The target is a flavodoxin-like domain-containing protein from Gammaproteobacteria.

Target sequence: MKPIHFIVGTMLGSSEYVADHLATLVPDDREINQHLAPDLNDFDLTIPQTWILCTSTHGAGEFPDNILNFIDQLAIQTDLKHIEYAVCALGDTNYDTFCQAGKTVDQMLKDRGAKQITDTLNIDVSTGDIPEDHAQNWFEQWKNKLSS

Starting nanobody, numbered sequentially along the chain: DVQLVESGGGLVQAGGSLRLSCAASGFTLSSYPMYWGRQAPGKGREWVSGISSSNGYTAYASSVKGRFTISRDNAKNTLYLQMNNLKPEDTALYYCVKSLYPRGMASYSLRDGFYWGQGTQVTVSS

In silico complex, binder last:
């Protein structure tokens, strides 16, 4: 079965809580790796694998500091044909840069041949809703594709 | 002015080796993602290898992985591509490529935002 990687971009922990929550919804028999300081050197990109990216947007549309190194590495990688992915982005609709980090990483992965499993979820943290609930509802719609 | 001057191309028999050099001027090479690209006759440009500005992460197209090695010498402001076990399908014009965006900029497209050198020809005979 394909290993599952949760890749987290967070400033204040909310993306991490979302990733933690989604990880509890994955069947116990699956290999799950959670990355709070992702380093692309730790990934075997020659094998089919699933990436679930949970990231907020910082400042003027920037990635959180904890994944900047990973994003720099990803920019150099030109072939991700064995990667399938889904993006769960956290943002605030009061800003012009709403979920920009998620949009950027989605485009980076597509440009490099990664296969999007499902449409990106954009969570608006300004609504007062619990982000984990939105993420769960979204994940339930497509999680059956993880068994492939 | 930004300049990228490639050298080291030539004619080589299959199984041979070449080392390409790219002398960079007008910017600090270590501050930007750098790449090698190539264009074979009658084909579009393809990415060959890249090296990050930060931690020296390197990546390779699957067709060259294990045979080619990208490196840089920051003191000489020079990028290198060591090409071993060359094959006829490696025949192409090879370009040194600089990202226009330093680390942390928003656009990481592979389609635009790059400065390409003039290229150096590599021809691999069978």
């Amino acid at each position: 079965m394909k290993p599952i990687h949760f890749i987290v971009g967070t400033m204040l922990g909310s993306s991490e809580y979302v990733a933690d929550h989604l990880a509890t919804l994955v069947p116990d028999d699956r290999e799950i790796n959670q990355h709070l300081a992702p380093d692309l050197n730790d990934f075997d990109l020659t094998i089919p694998q699933t990436w679930i990216l949970c990231t907020s947007t910082h400042g003027a549309g920037e990635f959180p500091d904890n994944i900047l190194n990973f994003i720099d590495q990803l920019a150099i990688q030109t072939d991700l044909k064995h990667i399938e992915y889904a993006v769960c982005a956290l943002g605030d609709t009061n800003y012009d840069t709403f979920c920009q980090a998620g949009k950027t990483v989605d485009q980076m992965l597509k440009d490099r041949g990664a296969k999007q499993i499902t449409d990106t979820l954009n969570i608006d943290v300004s609504t007062g809703d619990i982000p984990e609930d939105h993420a769960q509802n979204w994940f339930e719609q497509w999680k059956n594709k993880l068994s492939s | 002015d930004v300049q990228l001057v490639e050298s080291g191309g030539g004619l080589v028999q299959a199984g041979g080796s070449l080392r390409l050099s790219c002398a960079a001027s007008g910017f600090t090479l270590s501050s930007y993602p750098m790449y090698w690209g190539r264009q074979a006759p009658g084909k579009g440009r393809e990415w060959v290898s890249g090296i990050s500005s930060s931690n020296g992460y390197t990546a390779y197209a699957s067709s060259v992985k294990g045979r080619f090695t990208i490196s840089r010498d920051n003191a000489k402001n020079t990028l290198y591509l060591q090409m071993n076990n060359l094959k006829p399908e490696d025949t192409a014009l090879y370009y040194c490529v600089k990202s226009l965006y330093p680390r942390g900029m928003a656009s990481y497209s592979l389609r635009d935002g790059f400065y390409w050198g003039q290229g150096t020809q590599v021809t691999v005979s069978s």

All structures and outcomes here are model predictions, not experimental results.

## Trial 1: P33F

P33F replaces a CDR1 proline that only grazes the target's I76. With this mutation, the binder is predicted to hold the target less firmly. F33 rests against target D72, A75 and I76, and binder M105 reaches target G61, E62 and F63. However, the binder's S52, Y57 and L110 each lose a contact, so the ring may be displacing a better arrangement.

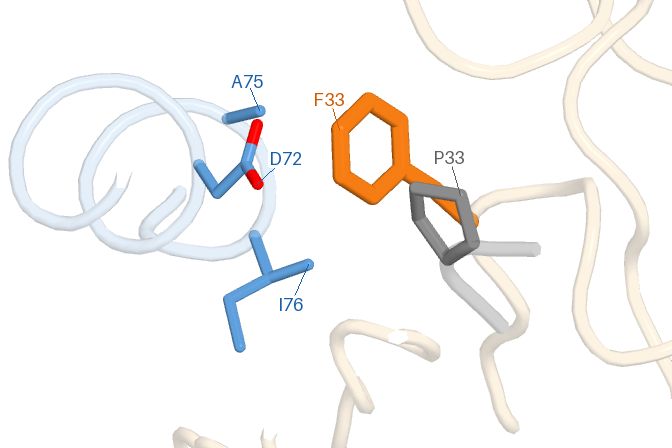
P33F beside target D72, A75 and I76, with the old side chain gray, the new one orange and target residues blue. Here and below, any dashes link polar atoms that lie close in one sampled model; the description keeps to bonds found in a majority of the models.

## Trial 2: S52N+Y57Q

In CDR2, S52 sits against target I76, while Y57 covers target L40, N41, Q73 and I76 and hydrogen-bonds to Q77. Against the starting design, S52N+Y57Q is predicted to make a far poorer binder. No reliable bound structure emerges. Losing the broad aromatic surface is a plausible cause, though either mutation could contribute.

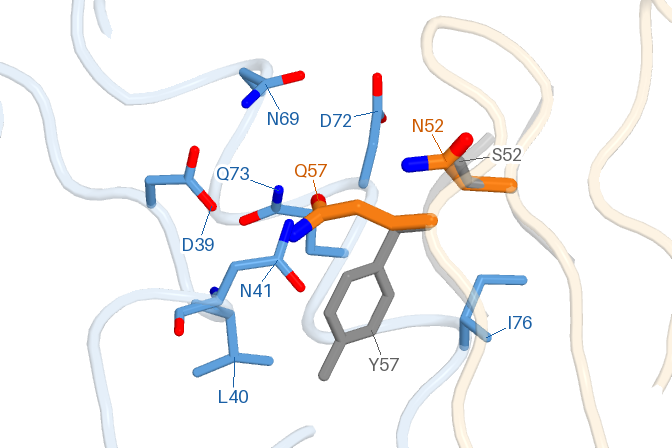
S52N+Y57Q overlaid on the earlier pose, near target L40, N41, Q73 and I76.

## Trial 3: G50Y

G50 in CDR2 makes only glancing contact with target I76. The binder bearing G50Y is predicted to fall far short of the starting design. It cannot be placed with confidence, possibly because there is no room for a ring here.

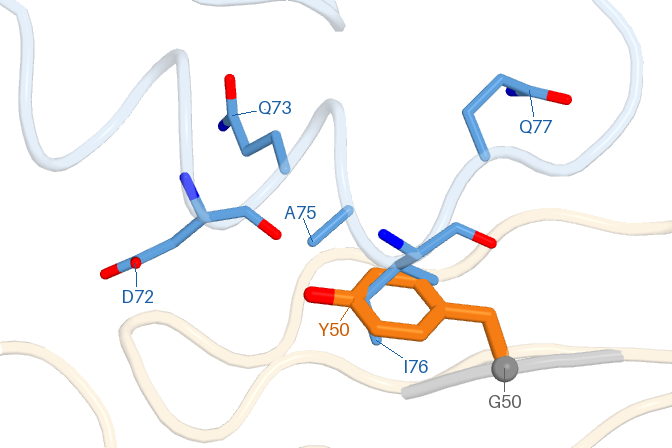
G50Y overlaid on the earlier pose, near target A75, I76 and Q77.

## Trial 4: Y57V+A59S

This pair changes the broadly contacting Y57 and nearby A59, which lies against target I76 and Q77. The computed verdict on Y57V+A59S is greatly reduced binding, with no dependable pose. Valine probably cannot span the tyrosine's patch, but the more polar serine may also matter.

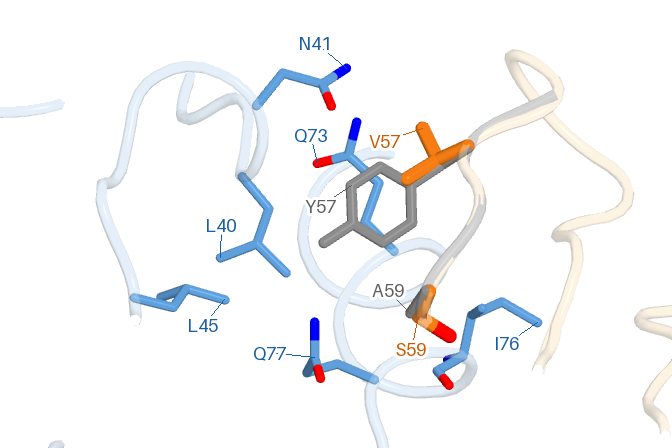
Y57V+A59S overlaid on the earlier pose, near target L40, I76 and Q77.

## Trial 5: S52D

S52D alone makes the serine touching target I76 acidic. With it, the binder is expected to hold the target much less firmly. No convincing complex forms. A likely reason is the cost of putting a negative charge against a hydrophobic side chain and near target D72.

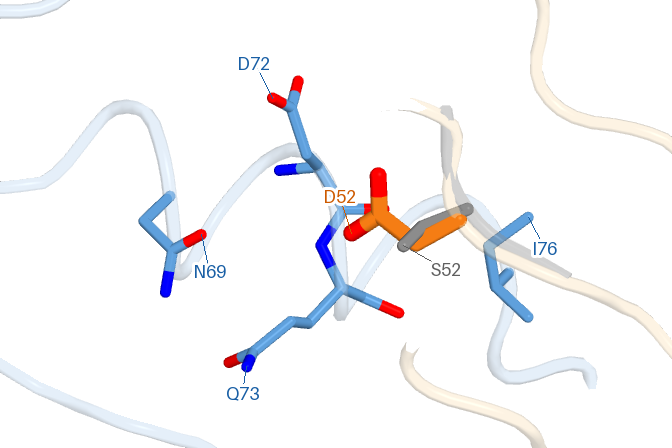
S52D overlaid on the earlier pose, near target D72, Q73 and I76.

## Trial 6: Y35W

Y35 in CDR1 contacts target I76 and hydrogen-bonds to the backbone of target A75. Against the starting design, Y35W is predicted to make a better binder, and it is carried forward. W35 still contacts I76, and binder M105 gains target F63, although binder L110 loses its backbone hydrogen bond to target D111. The larger ring may cover I76 well enough to outweigh the lost bonds.

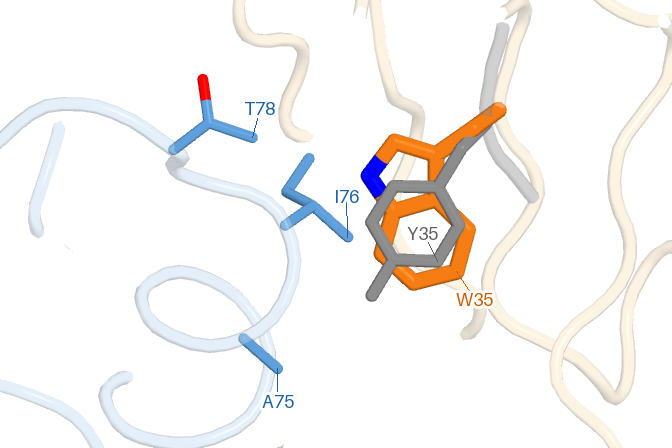
Y35W beside target A75, I76 and T78.

## Trial 7: G50V

G50V gives the glycine skimming target I76 a branched side chain. The binder bearing it is predicted to underperform the best design so far by a wide margin. As with tyrosine, no trustworthy pose results, suggesting that this position needs glycine's tiny size or backbone freedom.

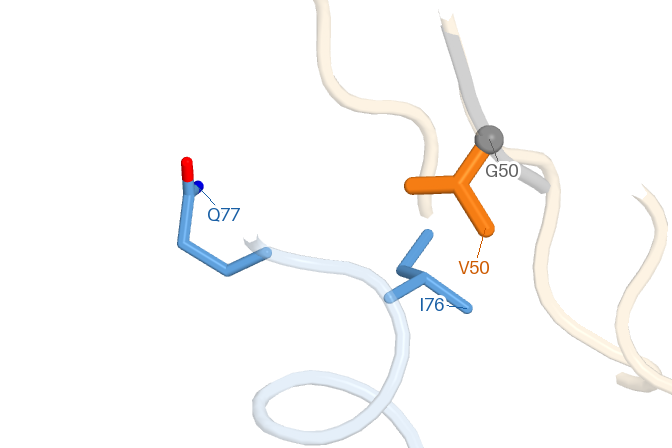
G50V overlaid on the earlier pose, near target I76 and Q77.

## Trial 8: W35V+T58I

W35 leans on target I76, which T58 in CDR2 only brushes. The modelled verdict on W35V+T58I is sharply reduced binding. The binder's placement becomes uncertain. That fits a need for a large aromatic at position 35, although T58I could share the blame.

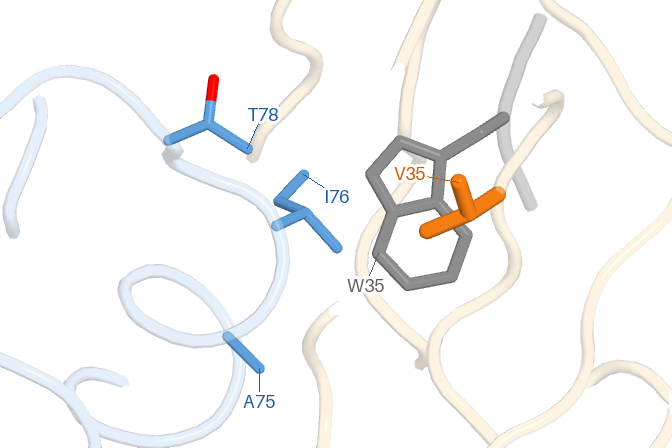
W35V beside target A75, I76 and T78.

## Trial 9: P33A

P33A swaps the proline at the edge of target I76 for a small residue. With it, the binder is predicted to grip far less firmly. A33 still hardly touches I76, but binder S52 shifts from I76 to target D72, and binder M105 and L110 lose target F63 and T78, respectively. Since both larger and smaller replacements hurt, proline probably helps shape the loop.

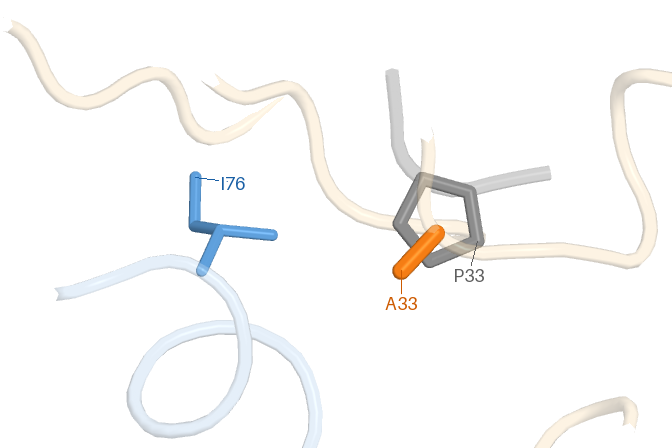
P33A beside target I76.

## Trial 10: S52L+T58R

Both CDR2 residues meet target I76, S52 directly and T58 faintly. Against the best design so far, S52L+T58R is predicted to give a poorer binder. L52 spreads over target D72, Q73 and I76, R58 remains peripheral, and binder L110 gains target D111. Meanwhile, binder Y57 loses its hydrogen bond to target Q77 and binder M105 leaves target F63. The added bulk may nudge CDR2 out of position.

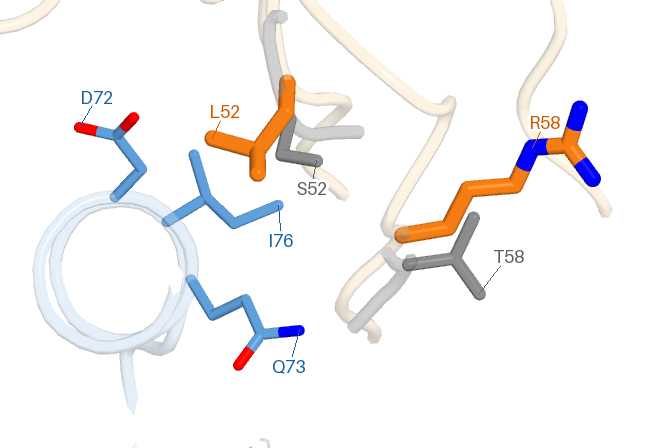
S52L+T58R beside target D72, Q73 and I76.

## Trial 11: S54D+G56S

In the current CDR2, S54 hydrogen-bonds to target D72, and G56 has no lasting target contact. The binder bearing S54D+G56S is predicted to outperform the best design so far, and both mutations are kept alongside Y35W. D54 has no consistent partner and binder M105 loses target F63, but S56 makes a backbone hydrogen bond to target N41. That bond may anchor the loop, though neither mutation is tested alone.

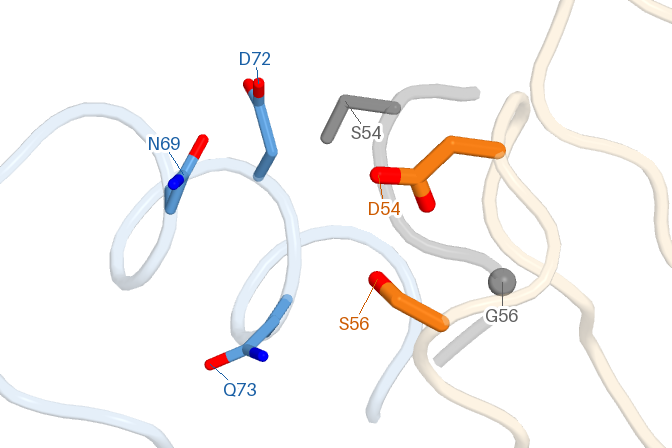
S54D+G56S with target N69, D72 and Q73.

## Trial 12: S109R

S109 in CDR3 lightly touches target D111. The predicted verdict on S109R is reduced binding. R109 reaches target Q107, but the salt bridge between binder R111 and target D111 disappears. The new contact is probably worth less than the lost charge pair.

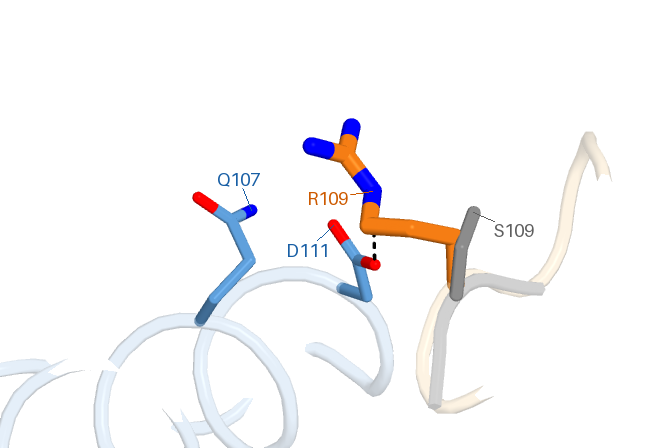
S109R beside target Q107 and D111.

## Trial 13: Y57L+S109A

Y57 spans the target from L40 and N41 across to Q73, I76 and Q77, while S109 just reaches target D111. With Y57L+S109A, the binder is expected to hold on much more weakly, and no reliable pose remains. Leucine is hydrophobic but lacks tyrosine's flat ring and hydroxyl, a plausible explanation that leaves the role of S109A open.

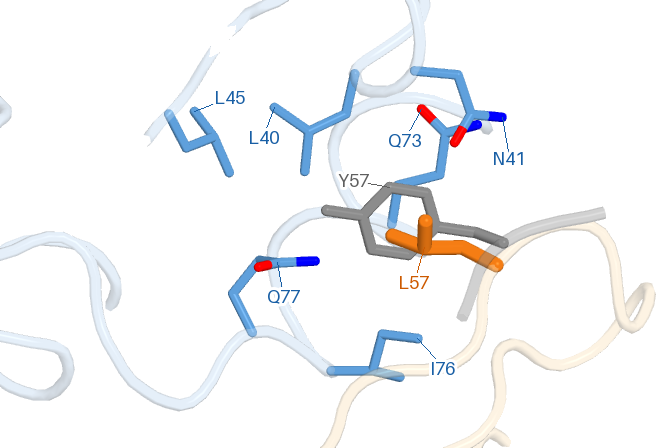
Y57L beside target L40, N41, Q73, I76 and Q77.

## Trial 14: S56Y+Y57N

S56 supplies the backbone hydrogen bond to target N41, part of the patch that Y57 covers. Against the best design so far, S56Y+Y57N is predicted to leave a far poorer binder. There is no credible bound model to inspect, but a tyrosine one position earlier apparently cannot stand in for Y57.

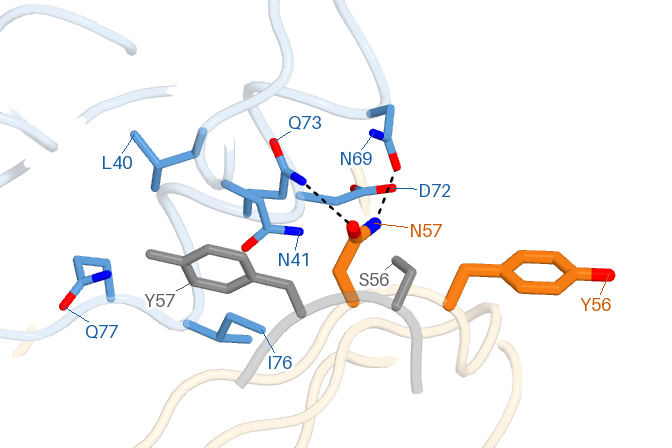
S56Y+Y57N beside target L40, N41, Q73 and I76.

## Trial 15: R103V+L110M

In CDR3, R103 forms a salt bridge with target D72 and a hydrogen bond to target N69, while L110 lies against target T78 and R112. The binder bearing R103V+L110M is predicted to trail the best design so far by a long way. V103 touches D72 without pairing its charge, and M110 keeps only R112. Binder S53 gains hydrogen bonds to D72, but binder D54 also comes close to that acid. Binder S52 loses target I76, and binder Y108 loses target I71 and T104. Charge repulsion and looser packing probably both contribute.

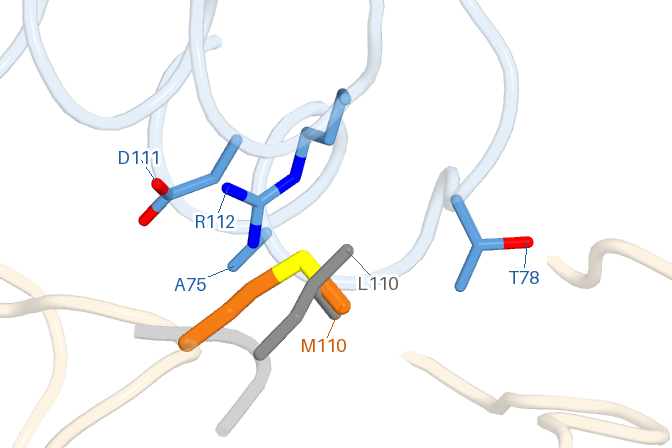
L110M beside target A75, T78, D111 and R112.

## The resulting design

The best design overall is Y35W+S54D+G56S. It is predicted to bind far better than the start, with moderate confidence in the modelled interface.

Final sequence: DVQLVESGGGLVQAGGSLRLSCAASGFTLSSYPMWWGRQAPGKGREWVSGISSDNSYTAYASSVKGRFTISRDNAKNTLYLQMNNLKPEDTALYYCVKSLYPRGMASYSLRDGFYWGQGTQVTVSS

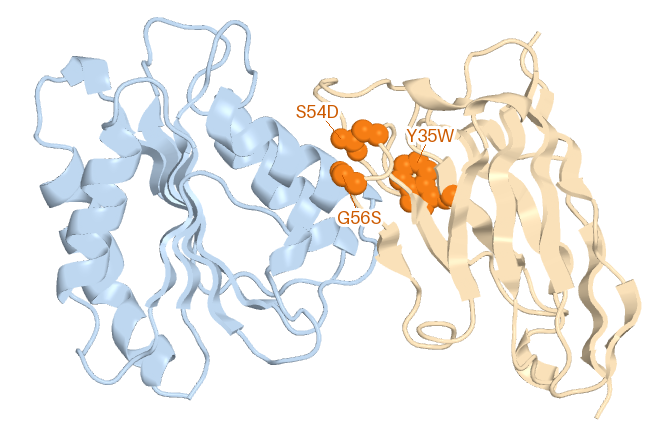
The final complex, with the target pale blue, the binder pale orange and the Y35W+S54D+G56S side chains as orange spheres.

The predictions favor a binder that surrounds the target's helical I76 with large aromatics at 35 and 57 and small side chains at 52 and 59. In the final model, W35 also hydrogen-bonds to the I76 backbone, Y57 bonds to target Q77, and S56 makes its backbone bond to target N41. In CDR3, they favor keeping R103 and R111 paired with target D72 and D111, and the aromatic Y108 against target I71, A75, T104 and M108. The binder's hydrophobic L110 and framework W47 cover target T78.

They argue against replacing the binder's P33, enlarging G50, or putting an acid at 52 or an arginine at 109. Every variant lacking Y57 also fares far worse, though each carries a second mutation. New contacts alone are a poor guide, since several variants gain some while losing established ones and are predicted to bind less well.